# Reading a nanobody interface on ribosomal protein S6

The starting design is a 119-residue nanobody that lies across the β-strands of its target, 30S ribosomal protein S6 from *Phascolarctobacterium*. Every structure here is modelled, and every verdict on binding is a prediction drawn from those models.

Target sequence: MRKEYEMVFIVKPIEKKQFEVAIQKIENIITDNGDDIKVTERWGKKHIAYQINGFNEGLFAFIIFQAEDKTVKNLEKMINHTDEIIQNMIIRKEMESSKQLYRLK

Starting nanobody: QVQLQESGGGLVQAGGSLRLSCAASGIISDLYVMAWYRQTPGKQRERIAIILQQGTIDYVDSVKGRFTISRDDAKNTMYLQMNSLIPEDTAVYYCNLLEIDGGTRTEFWGRGTQVTVSS

Predicted starting complex, target first:
Amino acid sequence: MRKEYEMVFIVKPIEKKQFEVAIQKIENIITDNGDDIKVTERWGKKHIAYQINGFNEGLFAFIIFQAEDKTVKNLEKMINHTDEIIQNMIIRKEMESSKQLYRLK
Amino acid sequence: QVQLQESGGGLVQAGGSLRLSCAASGIISDLYVMAWYRQTPGKQRERIAIILQQGTIDYVDSVKGRFTISRDDAKNTMYLQMNSLIPEDTAVYYCNLLEIDGGTRTEFWGRGTQVTVSS
Repeated sequence: MRKEYEMVFIVKPIEKKQFEVAIQKIENIITDNGDDIKVTERWGKKHIAYQINGFNEGLFAFIIFQAEDKTVKNLEKMINHTDEIIQNMIIRKEMESSKQLYRLK
Repeated sequence: QVQLQESGGGLVQAGGSLRLSCAASGIISDLYVMAWYRQTPGKQRERIAIILQQGTIDYVDSVKGRFTISRDDAKNTMYLQMNSLIPEDTAVYYCNLLEIDGGTRTEFWGRGTQVTVSS
């Protein structure tokens, strides 16, 4: 059963190519399972109030997608092994009042 | 702290139009996302339209072609133009703002405005 998710993630502010590679990795996991990306918006380099892995800036992106829960688990696995992604926040929109998915690396 | 104030709700005949407004104040981050939700009694709130930081827009299928979300950044005000209204659009409409501040995600809600569509 597919549900709607929102995702914010932050990439190290070193190279724009790494930002695009990270976006592509995330989008590929979603589409490889036959799931649907509704929107992707690049926010670019922004300040981070607390340092994350020694960075006080990051490259931000926002994605809305519809996916099965297994896709979210696969995203979390990939992110855990992707050094370029320093934070992600995934939330399930259809049950937003009671359930949220957060991860800080 | 962010505060949201909806206006523009009311009673309208089927086929009619309404324009909702949501005035936002107290935003402290330059990263935020705004959306309209609606709720009928006994059901979960449903996001019906969202406008992203750079202006990307998404709608649920049930309102596509009839509703238009927009934002006036100078006034920190979001709008929902609702055309071709049907009785199934009857709900309380809520303004929603998601503020991103580095490693934190904070969500704010307005009090809601009633929209009633009579047949």

Numbering runs sequentially along each chain, without an antibody scheme. The nanobody's CDR1 residues Leu31 and Val33 rest on target Trp43, as does Ile100 of CDR3. CDR2 hydrogen-bonds to target Glu41, largely through backbone atoms. Binder Arg47, Asp58 and Arg105 form salt bridges with target Glu4, Lys38 and Glu6, respectively.

Each mutant is built on and compared with the reference, the best design so far. Swaps always name nanobody residues.

## 1. What does Gln53Asn + Gly103Ile do?

The modelled interface improves, and this mutant becomes the reference. In CDR2, the shorter Asn53 keeps glutamine's backbone hydrogen bond to target Glu41 and its contact with Trp43. In CDR3, Ile103 trades glycine's backbone bond to target Gln87 for side-chain packing against it. The added nonpolar surface may help, though neither swap is tested alone.

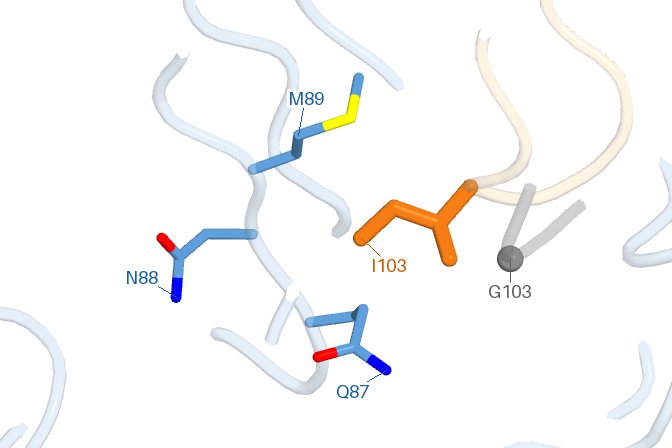
Gly103Ile beside target Gln87, Asn88 and Met89, with the old residue gray, the new one orange and the target's residues blue. Here and below, any dashes link polar atoms that lie close in one sampled model; the text counts only contacts that most of the models share.

## 2. How does Leu52Glu + Asn53Lys + Asp101Lys + Arg105Tyr fare?

Predicted affinity is far lower, and no reliable pose emerges. Leu52 in CDR2 had nestled against target Val39, Glu41 and Phe62, so a glutamate there would put a charge beside both nonpolar side chains and another acid. Arg105's salt bridge to target Glu6 is also forfeited. Blame cannot be divided among the four swaps.

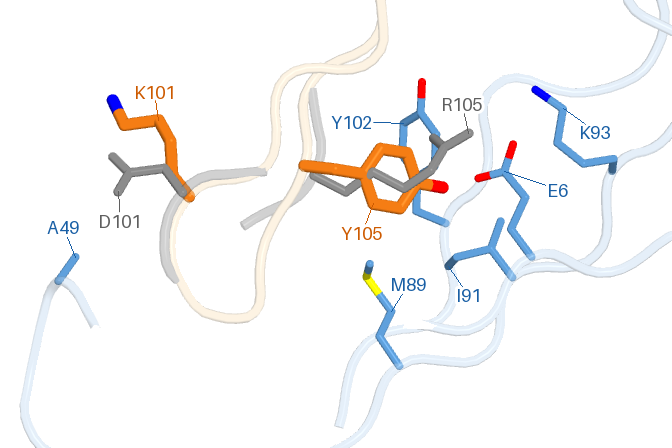
Arg105Tyr and Asp101Lys, laid onto the reference's pose, near target Glu6, Ala49, Met89 and Ile91.

## 3. What comes of Gly102Ala + Glu107Asp?

The modelled interaction is about as strong as before, so the reference stays. In CDR3, Ala102 gains contact with target Ile48 and a backbone bond to Gln87, while the shorter Asp107 gives up glutamate's salt bridge to target Lys93. Gain and loss may cancel.

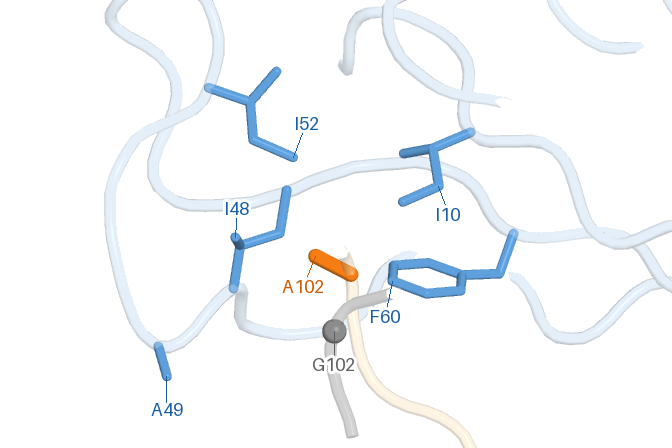
Gly102Ala among target Ile10, Ile48, Ala49 and Phe60.

## 4. What about Leu31Arg + Asn53Ser + Leu98Ala + Arg105Val?

The modelled interface deteriorates sharply, leaving no dependable placement for the nanobody. Leu31 had sat against target Trp43, Lys46 and Phe60, where arginine would bring like charges together. In CDR3, alanine shortens the side chain that met target Phe62, and valine cannot pair with target Glu6. Any of these could contribute.

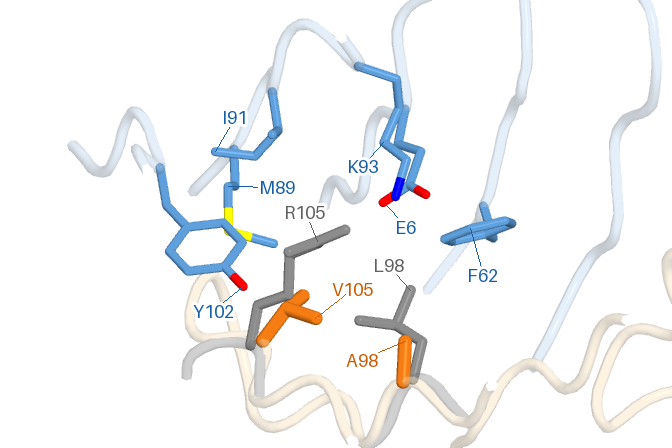
Arg105Val and Leu98Ala, laid onto the reference's pose, near target Glu6, Phe62, Met89 and Ile91.

## 5. Where does Leu31Arg + Ile103Met lead?

Predicted affinity falls steeply, again without a trustworthy pose. Methionine is a fairly mild replacement for the isoleucine against target Gln87. Suspicion therefore falls on Arg31, shared with mutant 4, which seems ill suited to the aromatic patch beside target Lys46.

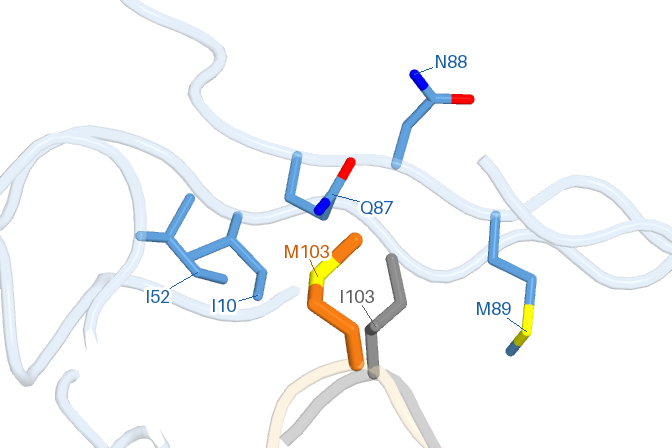
Ile103Met, laid onto the reference's pose, near target Gln87, Asn88 and Met89.

## 6. What happens with Asn53Leu + Ile103Gly?

Predicted affinity is essentially unchanged, and the reference stands. Leu53 retains the backbone bond to target Glu41 and the contact with Trp43, so these need no amide side chain. Gly103 only grazes target Gln87, while binder Arg47 picks up a salt bridge to target Glu6. Ile103 looks dispensable in this combination.

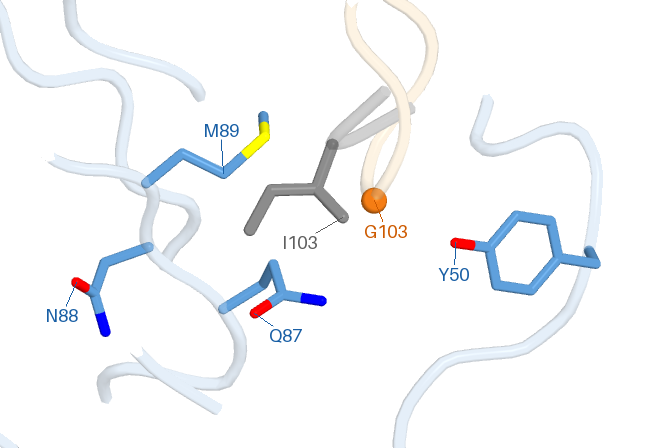
Ile103Gly near target Tyr50, Gln87 and Met89.

## 7. What does Thr56Ser + Asp58Tyr + Asp101Ser + Arg105Tyr bring?

The modelled interaction gets stronger, making this the new reference. The pose shifts. Arg105 had paired with target Glu6 but lay near the like-charged Lys93. Tyr105 instead lies against target Val8, Met89 and Ile91 and hydrogen-bonds to the backbone of Val8 and Met89, a plausible fit for a ring with a polar tip. Binder Arg47 takes over the pairing with Glu6.

In CDR2, Ser56 preserves threonine's bonds to target Glu41, and position 58 moves from target Val39 to Lys38. Ser101 has no lasting contact. Tyr105 also appeared in mutant 2, so its company matters.

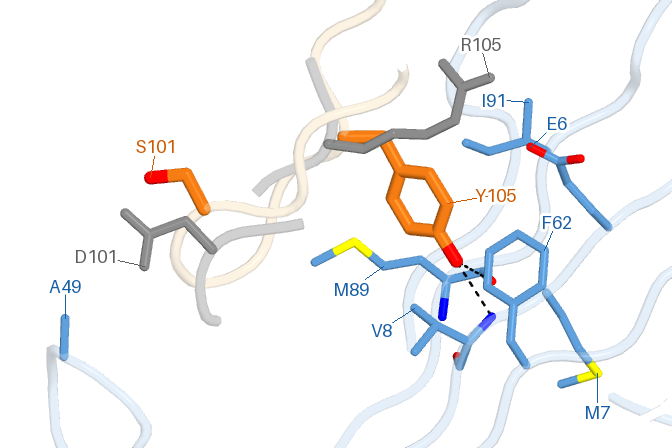
Arg105Tyr and Asp101Ser with target Glu6, Val8, Ala49, Met89 and Ile91.

## 8. How does Leu31Val + Val33Ile compare?

Predicted affinity is lower. Val31 touches the same target residues as leucine, and Ile33 adds target Phe62 to its contact with Trp43, but binder Leu98 loses Phe62. The contacts explain little here, though the reshaped CDR1 side chains may fit less snugly.

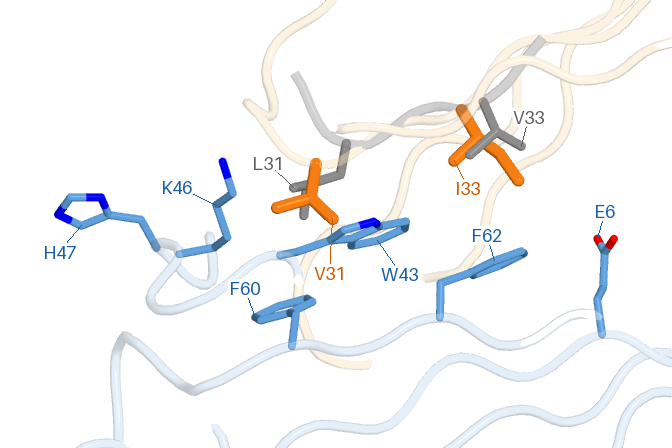
Leu31Val and Val33Ile against target Trp43, Lys46, Phe60 and Phe62.

## 9. What follows from Gly55Arg + Tyr105Ile?

The modelled interaction gets much weaker, and the pose becomes uncertain. Gly55 had made a backbone bond to target Glu41. Arginine might seem a natural partner for that acid, but the CDR2 turn may need glycine's flexibility. Isoleucine also lacks the hydroxyl that Tyr105 could offer the target backbone.

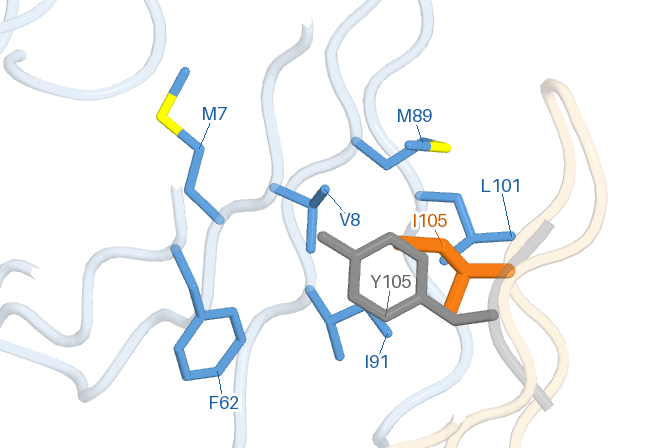
Tyr105Ile near target Val8, Met89 and Ile91.

## 10. And Leu31Tyr + Ser56Gln?

The modelled interface deteriorates markedly. Tyr31 keeps target Trp43 and Lys46 and bonds to the backbone of His47, but loses Phe60. Gln56 keeps its backbone bond to target Glu41 without serine's additional hydrogen bond. Both larger residues give up an existing contact, which their new ones apparently cannot repay.

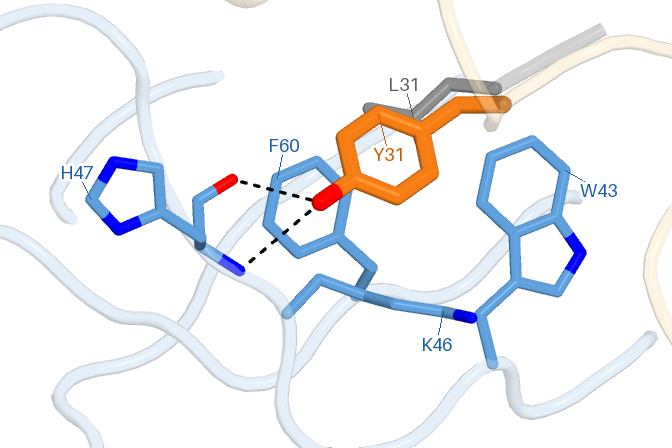
Leu31Tyr with target Trp43, Lys46, His47 and Phe60.

## 11. What is the effect of Asn53Gln + Tyr105Phe?

The modelled interaction gets weaker. Gln53 makes the same contacts as asparagine. Phe105 still covers target Val8, Met89 and Ile91, but the bonds to the target backbone vanish with the hydroxyl. That suggests the hydroxyl is useful, although position 53 changes too and binder Ile100 slips off target Val8.

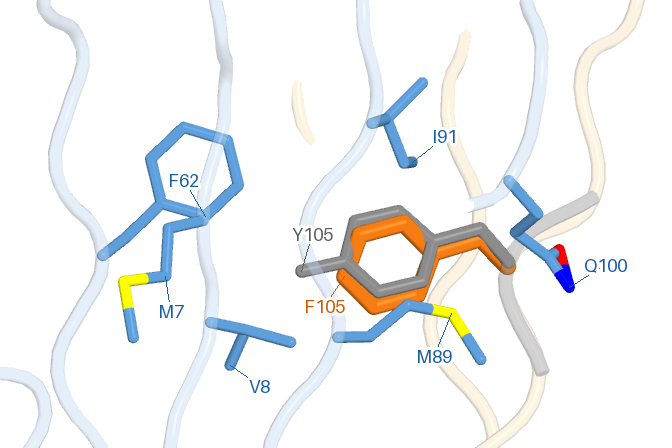
Tyr105Phe against target Val8, Met89 and Ile91.

## 12. How does Ile50Glu + Thr106Glu turn out?

Predicted affinity is higher, and this mutant takes over as the reference. The swapped residues hardly explain why. Glu50 in CDR2 still touches target Ile64 but approaches the like-charged Glu6, and position 106 in CDR3 has no persistent contact before or after.

The benefit may be indirect. Binder Leu52 and Tyr58 now reach target Ile64, Thr104 bonds to target Gln100, and Arg47 no longer sits close to target Lys93. Tyr105 now bonds to the backbone of target Ser98 and Gln100.

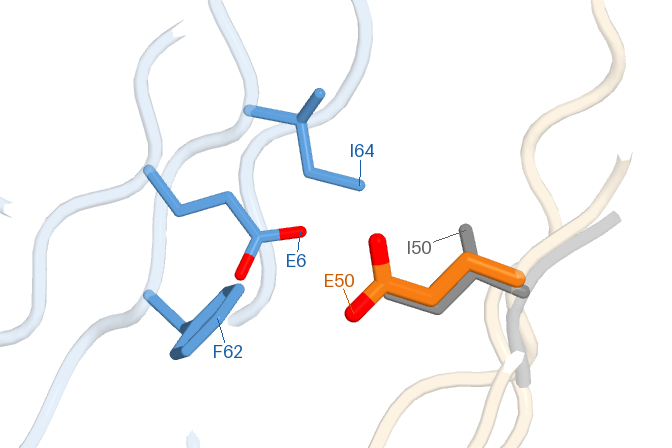
Ile50Glu beside target Glu6, Phe62 and Ile64.

## 13. What does Glu50His + Tyr58Asp change?

Predicted affinity is far lower, with no convincing pose. Histidine removes the like-charge pairing with target Glu6, but aspartate takes away the ring that lay on target Lys38 and Ile64. Earlier references tolerated Asp58, so His50 or the combination may be responsible.

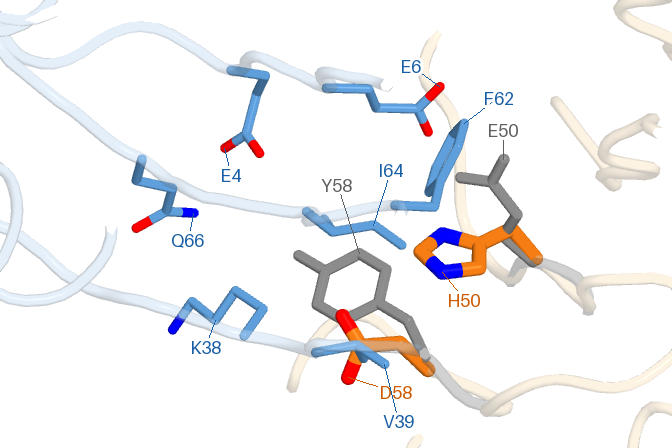
Tyr58Asp and Glu50His, laid onto the reference's pose, near target Glu6, Lys38 and Ile64.

## 14. What results from Gly55Asp + Ile57Asp?

The modelled interface deteriorates severely. Position 57 only brushes target Val39 either way, but Asp55 loses glycine's backbone bond to target Glu41, and binder Asn53 lets go of both Glu41 and Trp43. Added negative charge near Glu41, or a distorted turn, could be loosening CDR2.

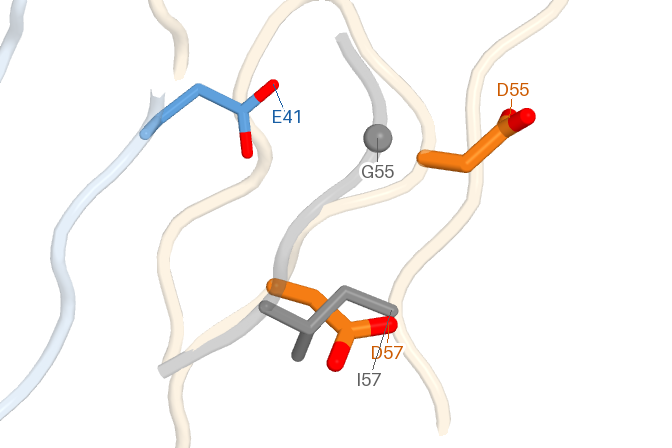
Gly55Asp and Ile57Asp near target Glu41.

## 15. How does Leu31Trp + Tyr105Thr perform?

The modelled interaction weakens. Despite its size, Trp31 retains only target Lys46, abandoning Trp43 and Phe60. Thr105 still touches target Ile91 and bonds to Gln100, but loses Ser98. An added aromatic ring evidently does not guarantee better packing on an aromatic patch.

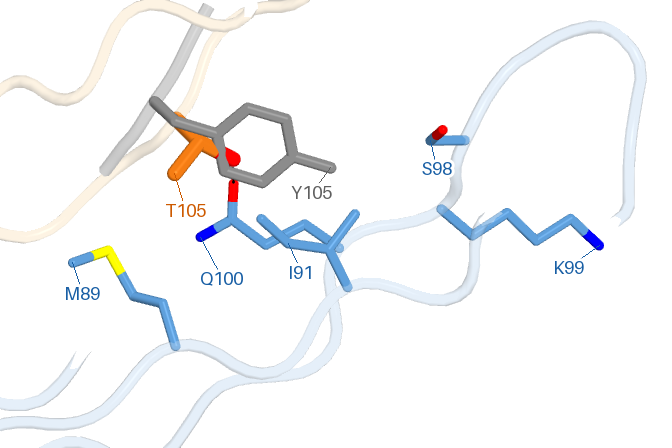
Tyr105Thr with target Met89, Ile91, Ser98 and Gln100.

## 16. What about Leu31Val + Gly102Lys + Tyr105Trp + Glu107Val?

Predicted affinity drops a long way. Val31 keeps leucine's partners, Lys102 reaches target Tyr50, and Trp105 spreads over target Val8, Met89, Ile91 and Leu101. However, position 105 stops bonding to the target backbone, and Val107 loses glutamate's links to target Lys93 and Ser98. Extra packing seems a poor substitute for these polar contacts.

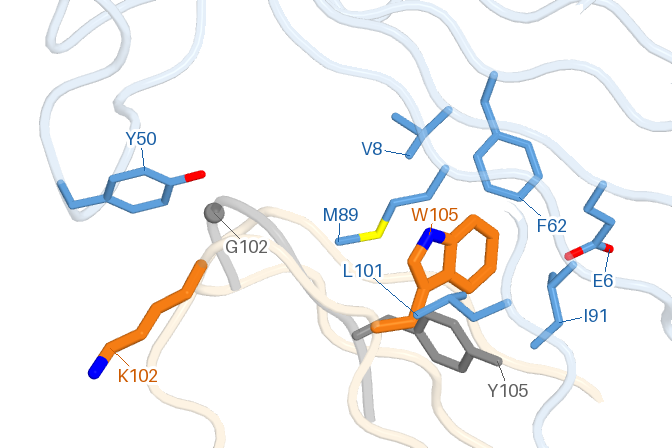
Tyr105Trp and Gly102Lys with target Val8, Tyr50, Met89, Ile91 and Leu101.

## 17. What does Leu52Tyr + Gly55Asn + Tyr58Trp + Tyr105Leu do?

The modelled interaction is much weaker, and the nanobody has no well-defined placement. The CDR2 swaps all add bulk where the loop already meets target Lys38, Val39, Glu41, Phe62 and Ile64, so crowding is plausible. Leucine also removes the hydroxyl at position 105.

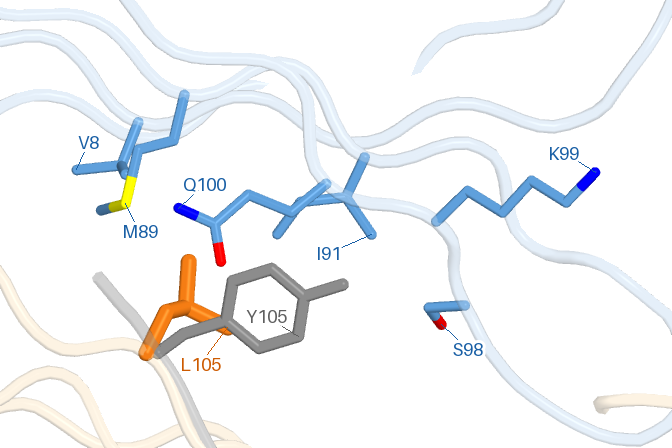
Tyr105Leu, laid onto the reference's pose, near target Ile91, Ser98 and Gln100.

## 18. Where does Asn53Pro + Gln54Glu + Tyr58Val + Ile103Gly lead?

The modelled interface deteriorates greatly, and the pose shifts. Pro53, which has no backbone NH, loses the bond to target Glu41. Glu54 keeps its own backbone bond but sets an acid against that glutamate and loses target Trp43. Val58 scarcely reaches target Ile64, and Gly103 gives up target Leu104. Several losses probably add up.

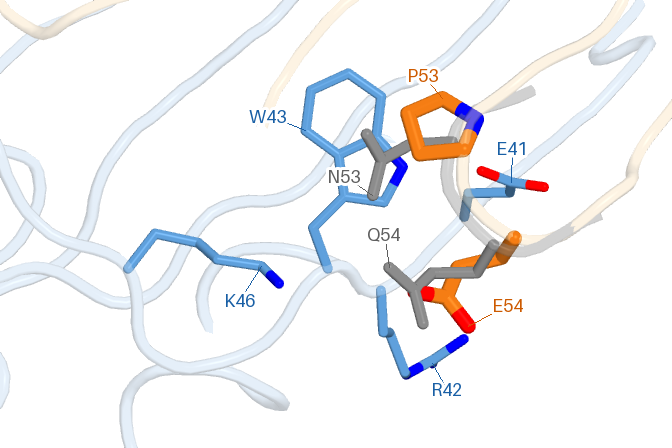
Gln54Glu and Asn53Pro with target Glu41, Arg42 and Trp43.

## The resulting design

Mutant 12 is the best overall, with a confidently modelled interface and far higher predicted affinity than the start. It carries Ile50Glu + Gln53Asn + Thr56Ser + Asp58Tyr + Asp101Ser + Gly103Ile + Arg105Tyr + Thr106Glu.

Final nanobody: QVQLQESGGGLVQAGGSLRLSCAASGIISDLYVMAWYRQTPGKQRERIAEILNQGSIYYVDSVKGRFTISRDDAKNTMYLQMNSLIPEDTAVYYCNLLEISGITYEEFWGRGTQVTVSS

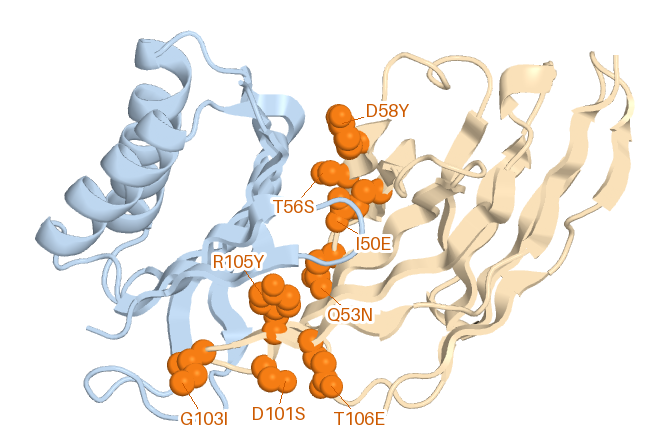
The whole final complex, with the target pale blue, the nanobody pale orange and side chains that differ from the start as orange spheres.

## What does this target want?

Because swaps always come in groups, these preferences are inferences. The predictions favor medium-sized aliphatic side chains on the target's aromatic patch of Trp43, Phe60 and Phe62, supplied by binder Leu31, Val33, Leu52 and Ile100. Every mutant that replaces Leu31 or Leu52 fares worse.

Around target Glu41, they favor intact backbone bonding from binder positions 53 to 56, with glycine at 55 and a small hydroxyl side chain at 56. Tyr58 suits the neighboring target Lys38 and Ile64.

In CDR3, they favor tyrosine at 105, which combines packing on target Ile91 with hydrogen bonds to the target backbone. Binder Glu107 complements target Lys93, while framework Arg47 pairs with target Glu4 and Glu6.

The models argue against charge or large rings at binder positions 31 and 52, proline at 53, any side chain at 55, and extra packing bought at the cost of CDR3's hydrogen bonds.